The target is a gammaproteobacterial phosphoribosylglycinamide formyltransferase: MRTVVLLSGTGTNFQAILDRRASGSLAIEPVGALSDRPDAQGLERARRAGIPAIAMPRGDFPDAHSWWDEIAARLRALSPDVLVLAGFMRILPPELCREYKGRVLNIHPSLLPRFPGLNTYRRVLAAGDRWHGTTVHFVTEDLDAGPRVAQARIRVGSGDDPDTLRARVQACEHVLYPRVLEWMSQGRLTMGARHAILDGSDLSEPVVFEEGQLL

The starting binder was a nanobody: DVQLVESGGGLVQPGGSLRLSCAASGRISSDLWMGWFRQAPGKEREFIGAIDLRSGSTWYALSEKGRFTISRDNSKNTLYLQMNSLRPEDTAVYYCAASTAGSLDPEYFEYWGQGTLVTVSS

In silico complex, binder last:
Amino acid sequence: MRTVVLLSGTGTNFQAILDRRASGSLAIEPVGALSDRPDAQGLERARRAGIPAIAMPRGDFPDAHSWWDEIAARLRALSPDVLVLAGFMRILPPELCREYKGRVLNIHPSLLPRFPGLNTYRRVLAAGDRWHGTTVHFVTEDLDAGPRVAQARIRVGSGDDPDTLRARVQACEHVLYPRVLEWMSQGRLTMGARHAILDGSDLSEPVVFEEGQLL
Amino acid sequence: DVQLVESGGGLVQPGGSLRLSCAASGRISSDLWMGWFRQAPGKEREFIGAIDLRSGSTWYALSEKGRFTISRDNSKNTLYLQMNSLRPEDTAVYYCAASTAGSLDPEYFEYWGQGTLVTVSS
């Protein structure tokens, strides 16, 4: 399964995917890593792994359309089977979502539909929720509302702050995201009209893993 | 360069409605994303919603879905935020912002207005 990762930052989920591939437990072919940030540490992880690192700074282009057109052209040149968003901070335009319909995944650090958008760790603590986690979902034109595939759930401890909660959630993400990619590479996971389909079953609810089940 | 000036803030009773305006001037491109953010005292700036000026497509924070509506008047380069069923927790400074490419992250918005205060109390 030809895979391109899109990222804007450190790329720790990307590194976890690479590590699972290197151990032989994940049958994907990472053919590129693309970032809107030329200084993103995730691009350096790609270089160290011998994977094409593609910097696409918005400022090198006169407008957003020419920028997205070039991103689309670079993606087509790599012939990806799947796009993996892992800390990518730009919203894919509708045209790109349609071109890769059913072939775009994202990971979001909340138990969607709770806490879409940014700053989820501070928001969950302020709300007093007892549970937090992360969601892998398909990307569609609807922001953070594409078919959910899987979640990792953790119990928020009385001593947690945004940093400790983030570290615990990220540890779960580093197991969860490679697991979902494994399902896709095996032909077990597809996007249906309303829900993800895993092993022929319609996922009206995502597959939920507890922190202790993953770690 | 883009300049943004918010207006329409003020005091409103719970359950009331308010319409905020953002007058945009300077180099207004159809490639801009324009959006509304708010910041309550002691809290981080949070995303309310945005519009892609090219397509007219809108995106909203899920928690604000159904109460808040973003619209625009292209002839006046003005963005609006219609807020209905206001609650005391909606009390904040409301900001208009613009980005040269789509994002929800405030760091990716290059242009910001000065903000307008909305107070919801009886």

The site lay mostly on target loops, with hydrophobic Met89, Ile91, Leu118 and Leu143 among polar residues such as Arg37, Asp63, His65 and Arg122. The nanobody met it chiefly through CDR3, helped by CDR1, CDR2 and the framework. Numbering is sequential along each chain and follows no antibody scheme. All structures and binding effects here are model predictions, and experiments might show otherwise.

## W33L

In silico, W33L lowered affinity for the target. Trp33 in CDR1 had rested against target Ile91, and the mutant could not be placed with confidence. Leucine is hydrophobic too, but perhaps could not replace a flat aromatic face.

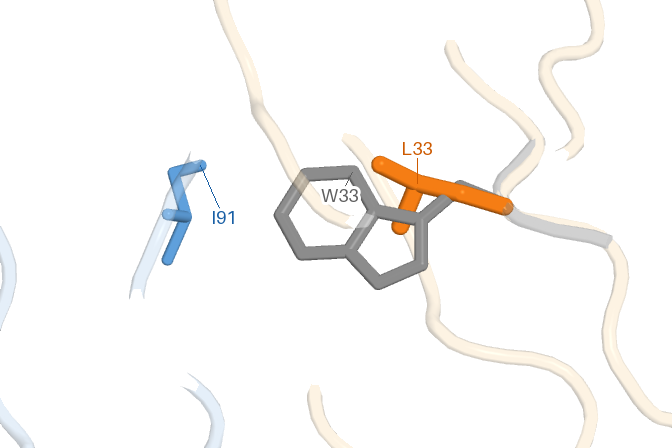
W33L overlaid on the parent pose beside target Ile91, with the old side chain gray, the new one orange and target residues blue. Dashes in these pictures mark polar contacts in a single prediction; only those that persist from model to model count as bonds in the text.

## S103V

The computed verdict on S103V was reduced binding. Ser103 in CDR3 had hydrogen-bonded to the backbone of target Met89. No reliable pose emerged, but valine has no hydroxyl to make that bond, a plausible reason for the loss.

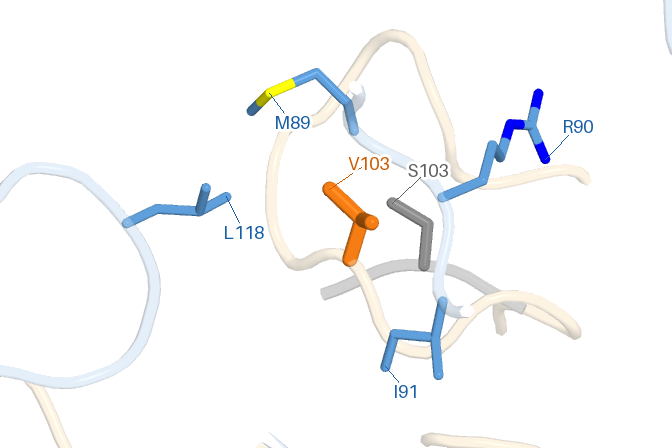
S103V with target Met89, Arg90, Ile91 and Leu118.

## A101V+Y108H

A101V+Y108H was likely detrimental to binding relative to the parent sequence. In CDR3, Ala101 had fitted against target Arg58 and Trp67, with a backbone hydrogen bond to Arg90. Binder Tyr108 had hydrogen-bonded to target Arg37 and lain against Met89 and Arg90. The mutant's placement was uncertain, and either valine's bulk or histidine's shorter reach could have been responsible.

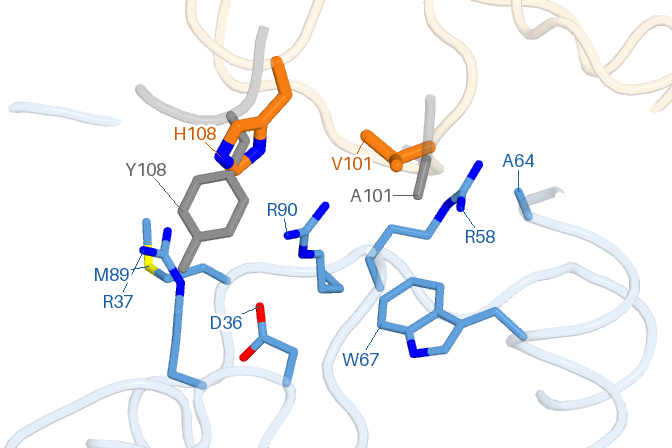
A101V+Y108H with target residues including Arg37, Arg58, Trp67, Met89 and Arg90.

## W33F+P106D

In the model, W33F+P106D weakened binding. It shrank the CDR1 ring facing target Ile91 and put a charge in CDR3 where proline had only grazed target Leu118. Losing proline may also have loosened the loop, but there was no dependable pose, and this mutant alone could not separate the two effects.

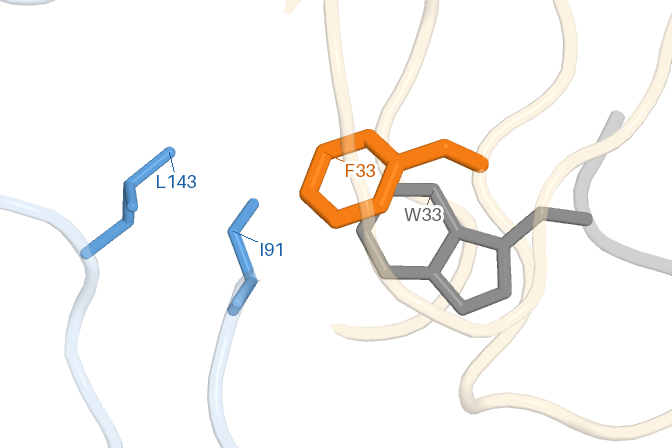
W33F with target Ile91 and Leu143.

## D31N+L104I

The prediction for D31N+L104I was reduced binding. Asp31 in CDR1 had touched the like-charged target Asp63, while Leu104 in CDR3 had contacted target Ile91 and Leu143. The mutant's contacts were unresolved, but any relief from removing the charge was apparently outweighed, perhaps by isoleucine's different shape.

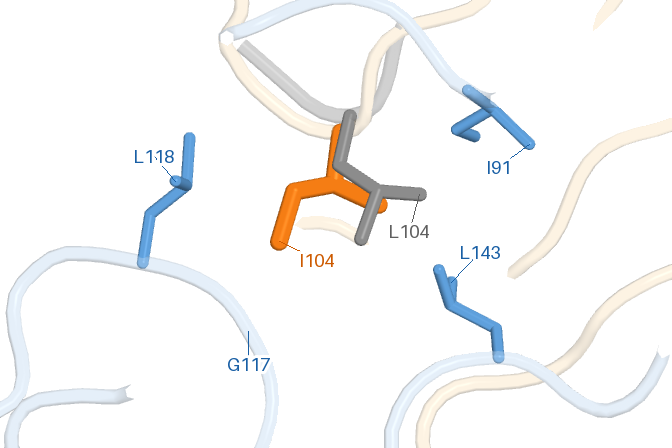
L104I overlaid on the parent pose near target Ile91, Leu118 and Leu143.

## E107K

Compared with the parent sequence, E107K was expected to harm binding. Glu107 in CDR3 had made no persistent target contact, and the charge-reversed mutant gave no trustworthy pose, so the contacts did not explain this result.

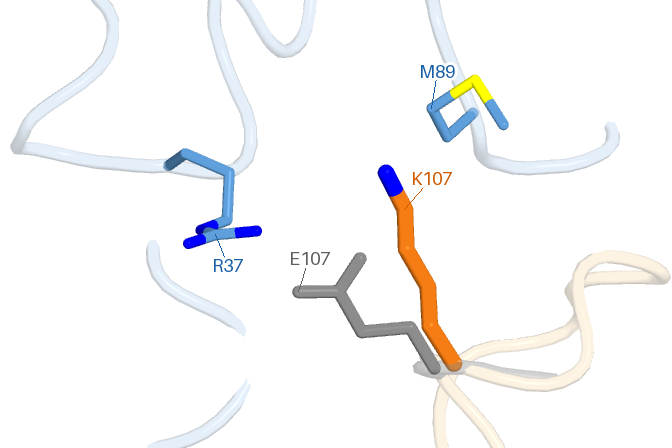
E107K overlaid on the parent pose, with target Arg37 and Met89.

## D105T

In silico, D105T reduced affinity. Asp105 in CDR3 had sat against target Met89 and Leu118. Threonine might seem better company for those nonpolar residues, yet the model could not settle on a complex. Aspartate's charge or shape may have supported the loop.

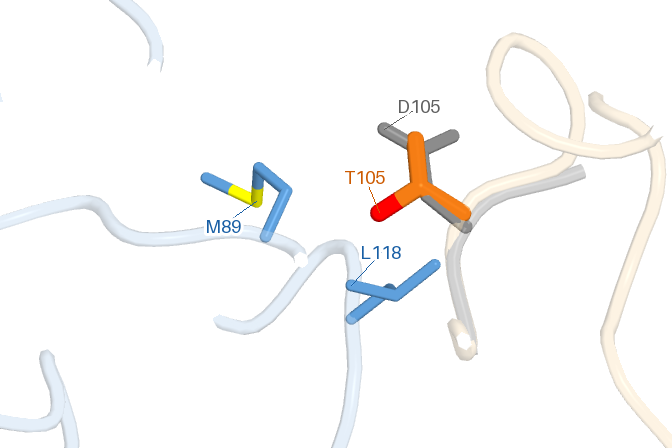
D105T with target Met89 and Leu118.

## P106T

The modelled verdict on P106T was weaker binding, so the starting design remained the parent sequence. Binder Pro106 had hardly brushed target Leu118, and threonine's position was uncertain. Proline's restraint on the CDR3 backbone may have mattered more than its contact, which would also fit the earlier mutant containing P106D.

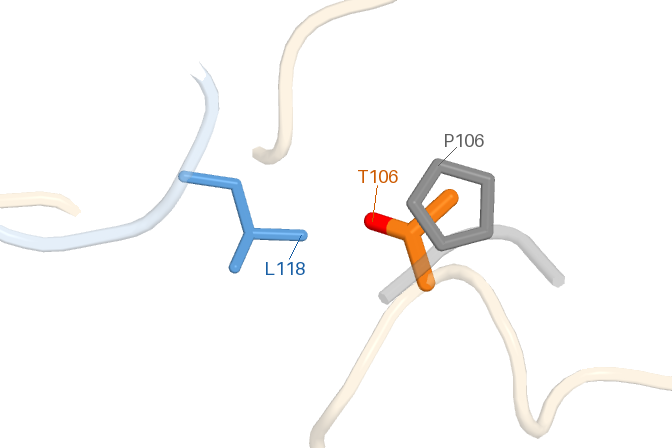
P106T overlaid on the parent pose beside target Leu118.

## W59Y

W59Y was likely beneficial for binding relative to the parent sequence, and it was carried forward. Tyr59 in CDR2 leaned on target Leu143 just as tryptophan had. The smaller, more polar ring may have fitted more comfortably, though the unchanged contact offered no clear explanation.

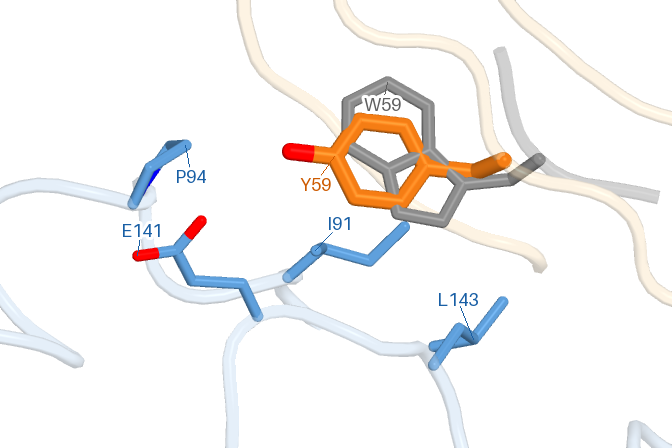
W59Y with target Ile91, Pro94, Glu141 and Leu143.

## L104T

In the model, L104T raised affinity, and it joined W59Y in the parent sequence. Binder Leu104 had reached both Ile91 and Leu143 on the target, whereas threonine touched only Ile91. A gain despite a lost contact suggested that a smaller or more polar side chain suited this part of CDR3.

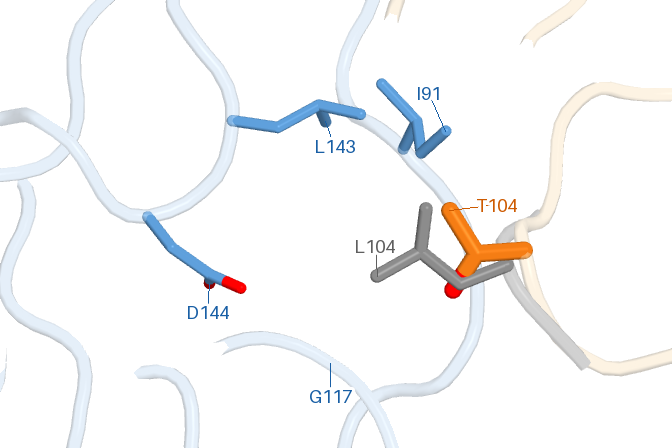
L104T with target Ile91, Gly117, Leu143 and Asp144.

## D31S+T104V

The prediction for D31S+T104V was greatly reduced binding. Serine removed the binder's charge beside target Asp63, and valine replaced a hydroxyl with a methyl group on the residue contacting target Ile91. No convincing pose remained. A need for polarity at binder position 104 would fit, but the loss of Asp31 could equally have been the cause.

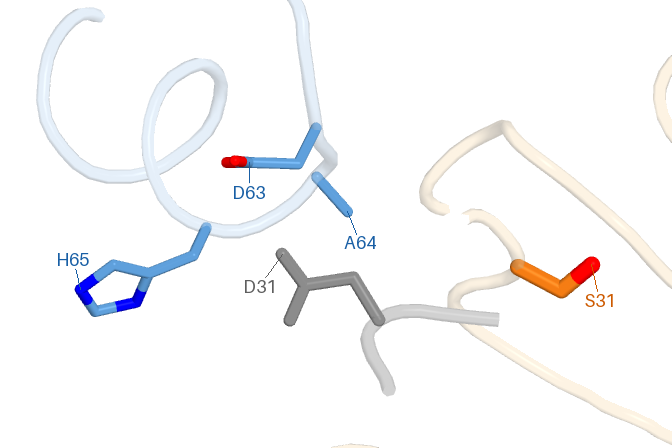
D31S overlaid on the parent pose near target Asp63, Ala64 and His65.

## G102L+S103T

G102L+S103T was expected to be highly detrimental to binding. In CDR3, Gly102 had made a main-chain hydrogen bond with the backbone of target Ile91, next to the bond from binder Ser103 to target Met89. The mutant could not be reliably positioned. Since threonine retains a hydroxyl, added bulk or lost glycine flexibility probably disturbed this close approach.

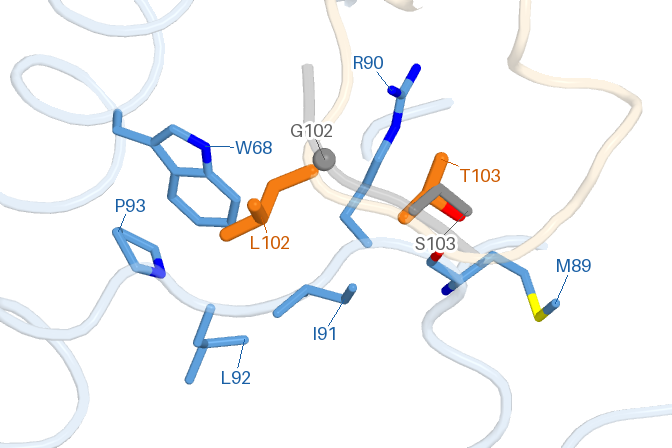
G102L+S103T overlaid on the parent pose, with target Trp68 and Met89 through Pro93.

## D31R

In silico, D31R sharply lowered affinity. On paper it turned a repulsion between binder Asp31 and target Asp63 into a possible salt bridge, but no credible complex resulted. Arginine may have been too long, or aspartate may have had a local role that outweighed its charge, consistent with both earlier double mutants that replaced it.

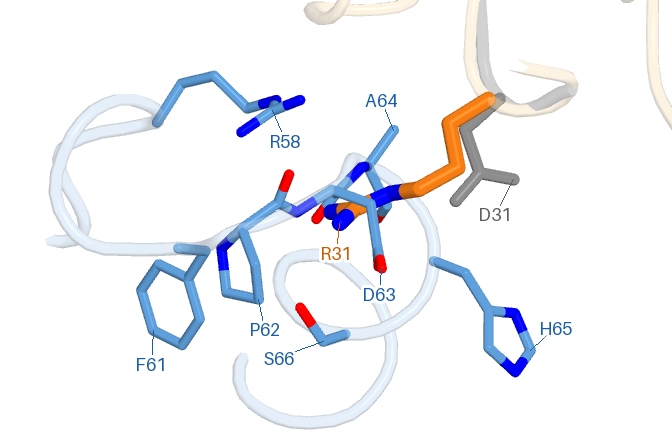
D31R overlaid on the parent pose, with target Arg58 and Phe61 through Ser66.

## W33F+R54Y

The computed verdict on W33F+R54Y was greatly improved binding, and both mutations entered the parent sequence. Binder Phe33 kept tryptophan's contact with target Ile91. In CDR2, Tyr54 lay against target His65, as Arg54 had, while elsewhere binder Tyr108 lost a hydrogen bond to target Asp36.

An aromatic ring may have partnered histidine better than arginine did, but neither mutation was tested alone. W33F had also appeared with P106D in a mutant predicted to bind worse, so its own contribution remained unknown.

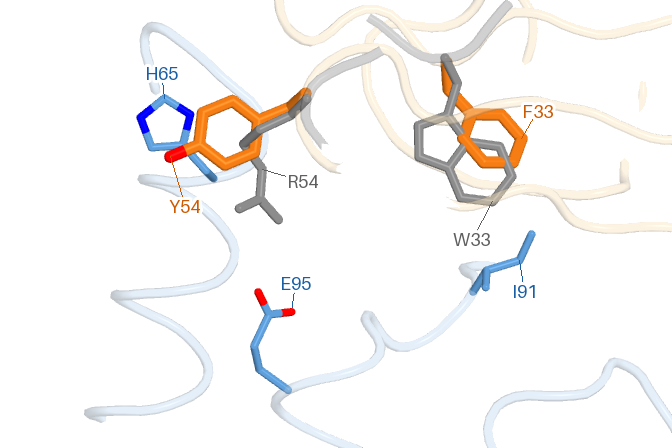
W33F+R54Y with target His65, Ile91 and Glu95.

## Y59Q

Relative to the parent sequence, Y59Q was likely very damaging to binding. Binder Tyr59 by now contacted both Ile91 and Leu143 on the target. The mutant had no well-defined pose, and flexible, polar glutamine presumably could not cover that hydrophobic patch as either aromatic ring had.

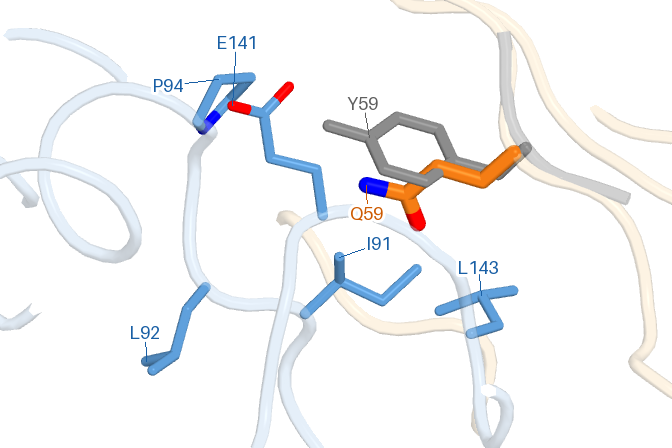
Y59Q overlaid on the parent pose, with target residues including Ile91 and Leu143.

## What the target wants

The best design, predicted to bind far better than the start, carried W33F+R54Y+W59Y+L104T: DVQLVESGGGLVQPGGSLRLSCAASGRISSDLFMGWFRQAPGKEREFIGAIDLYSGSTYYALSEKGRFTISRDNSKNTLYLQMNSLRPEDTAVYYCAASTAGSTDPEYFEYWGQGTLVTVSS

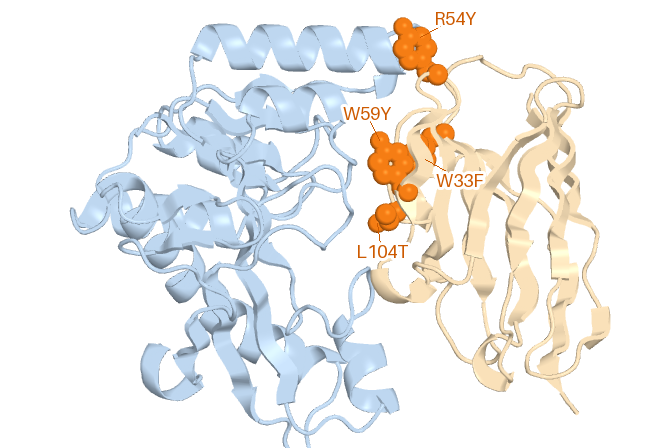
The final complex, with the target pale blue, the binder pale orange and the side chains that differ from the start as orange spheres.

This confidently modelled interface centred on target Ile91, contacted by binder Phe33, Tyr59, Gly102 and Thr104. The framework also contributed, through untested positions: Glu44 formed a salt bridge with target Arg122, Phe47 met target Leu143, and Leu62 met target Pro113 and Pro116.

The predictions favor aromatic rings at binder positions 33 and 59, with tyrosine at 59, and Phe33 in combination with Tyr54 against target His65. In CDR3 they favor the small Ala101, Gly102 and Ser103, which hydrogen-bond along target Met89 to Ile91, followed by threonine at 104 and an unchanged Asp105 to Tyr108. They also favor keeping binder Asp31, which in the final model hydrogen-bonded to the backbone of target Ala64 despite the nearby like charge. They disfavor extra bulk at binder positions 101 to 103, non-aromatic residues at 33 or 59, loss of Pro106, and charge reversal at 31 or 107.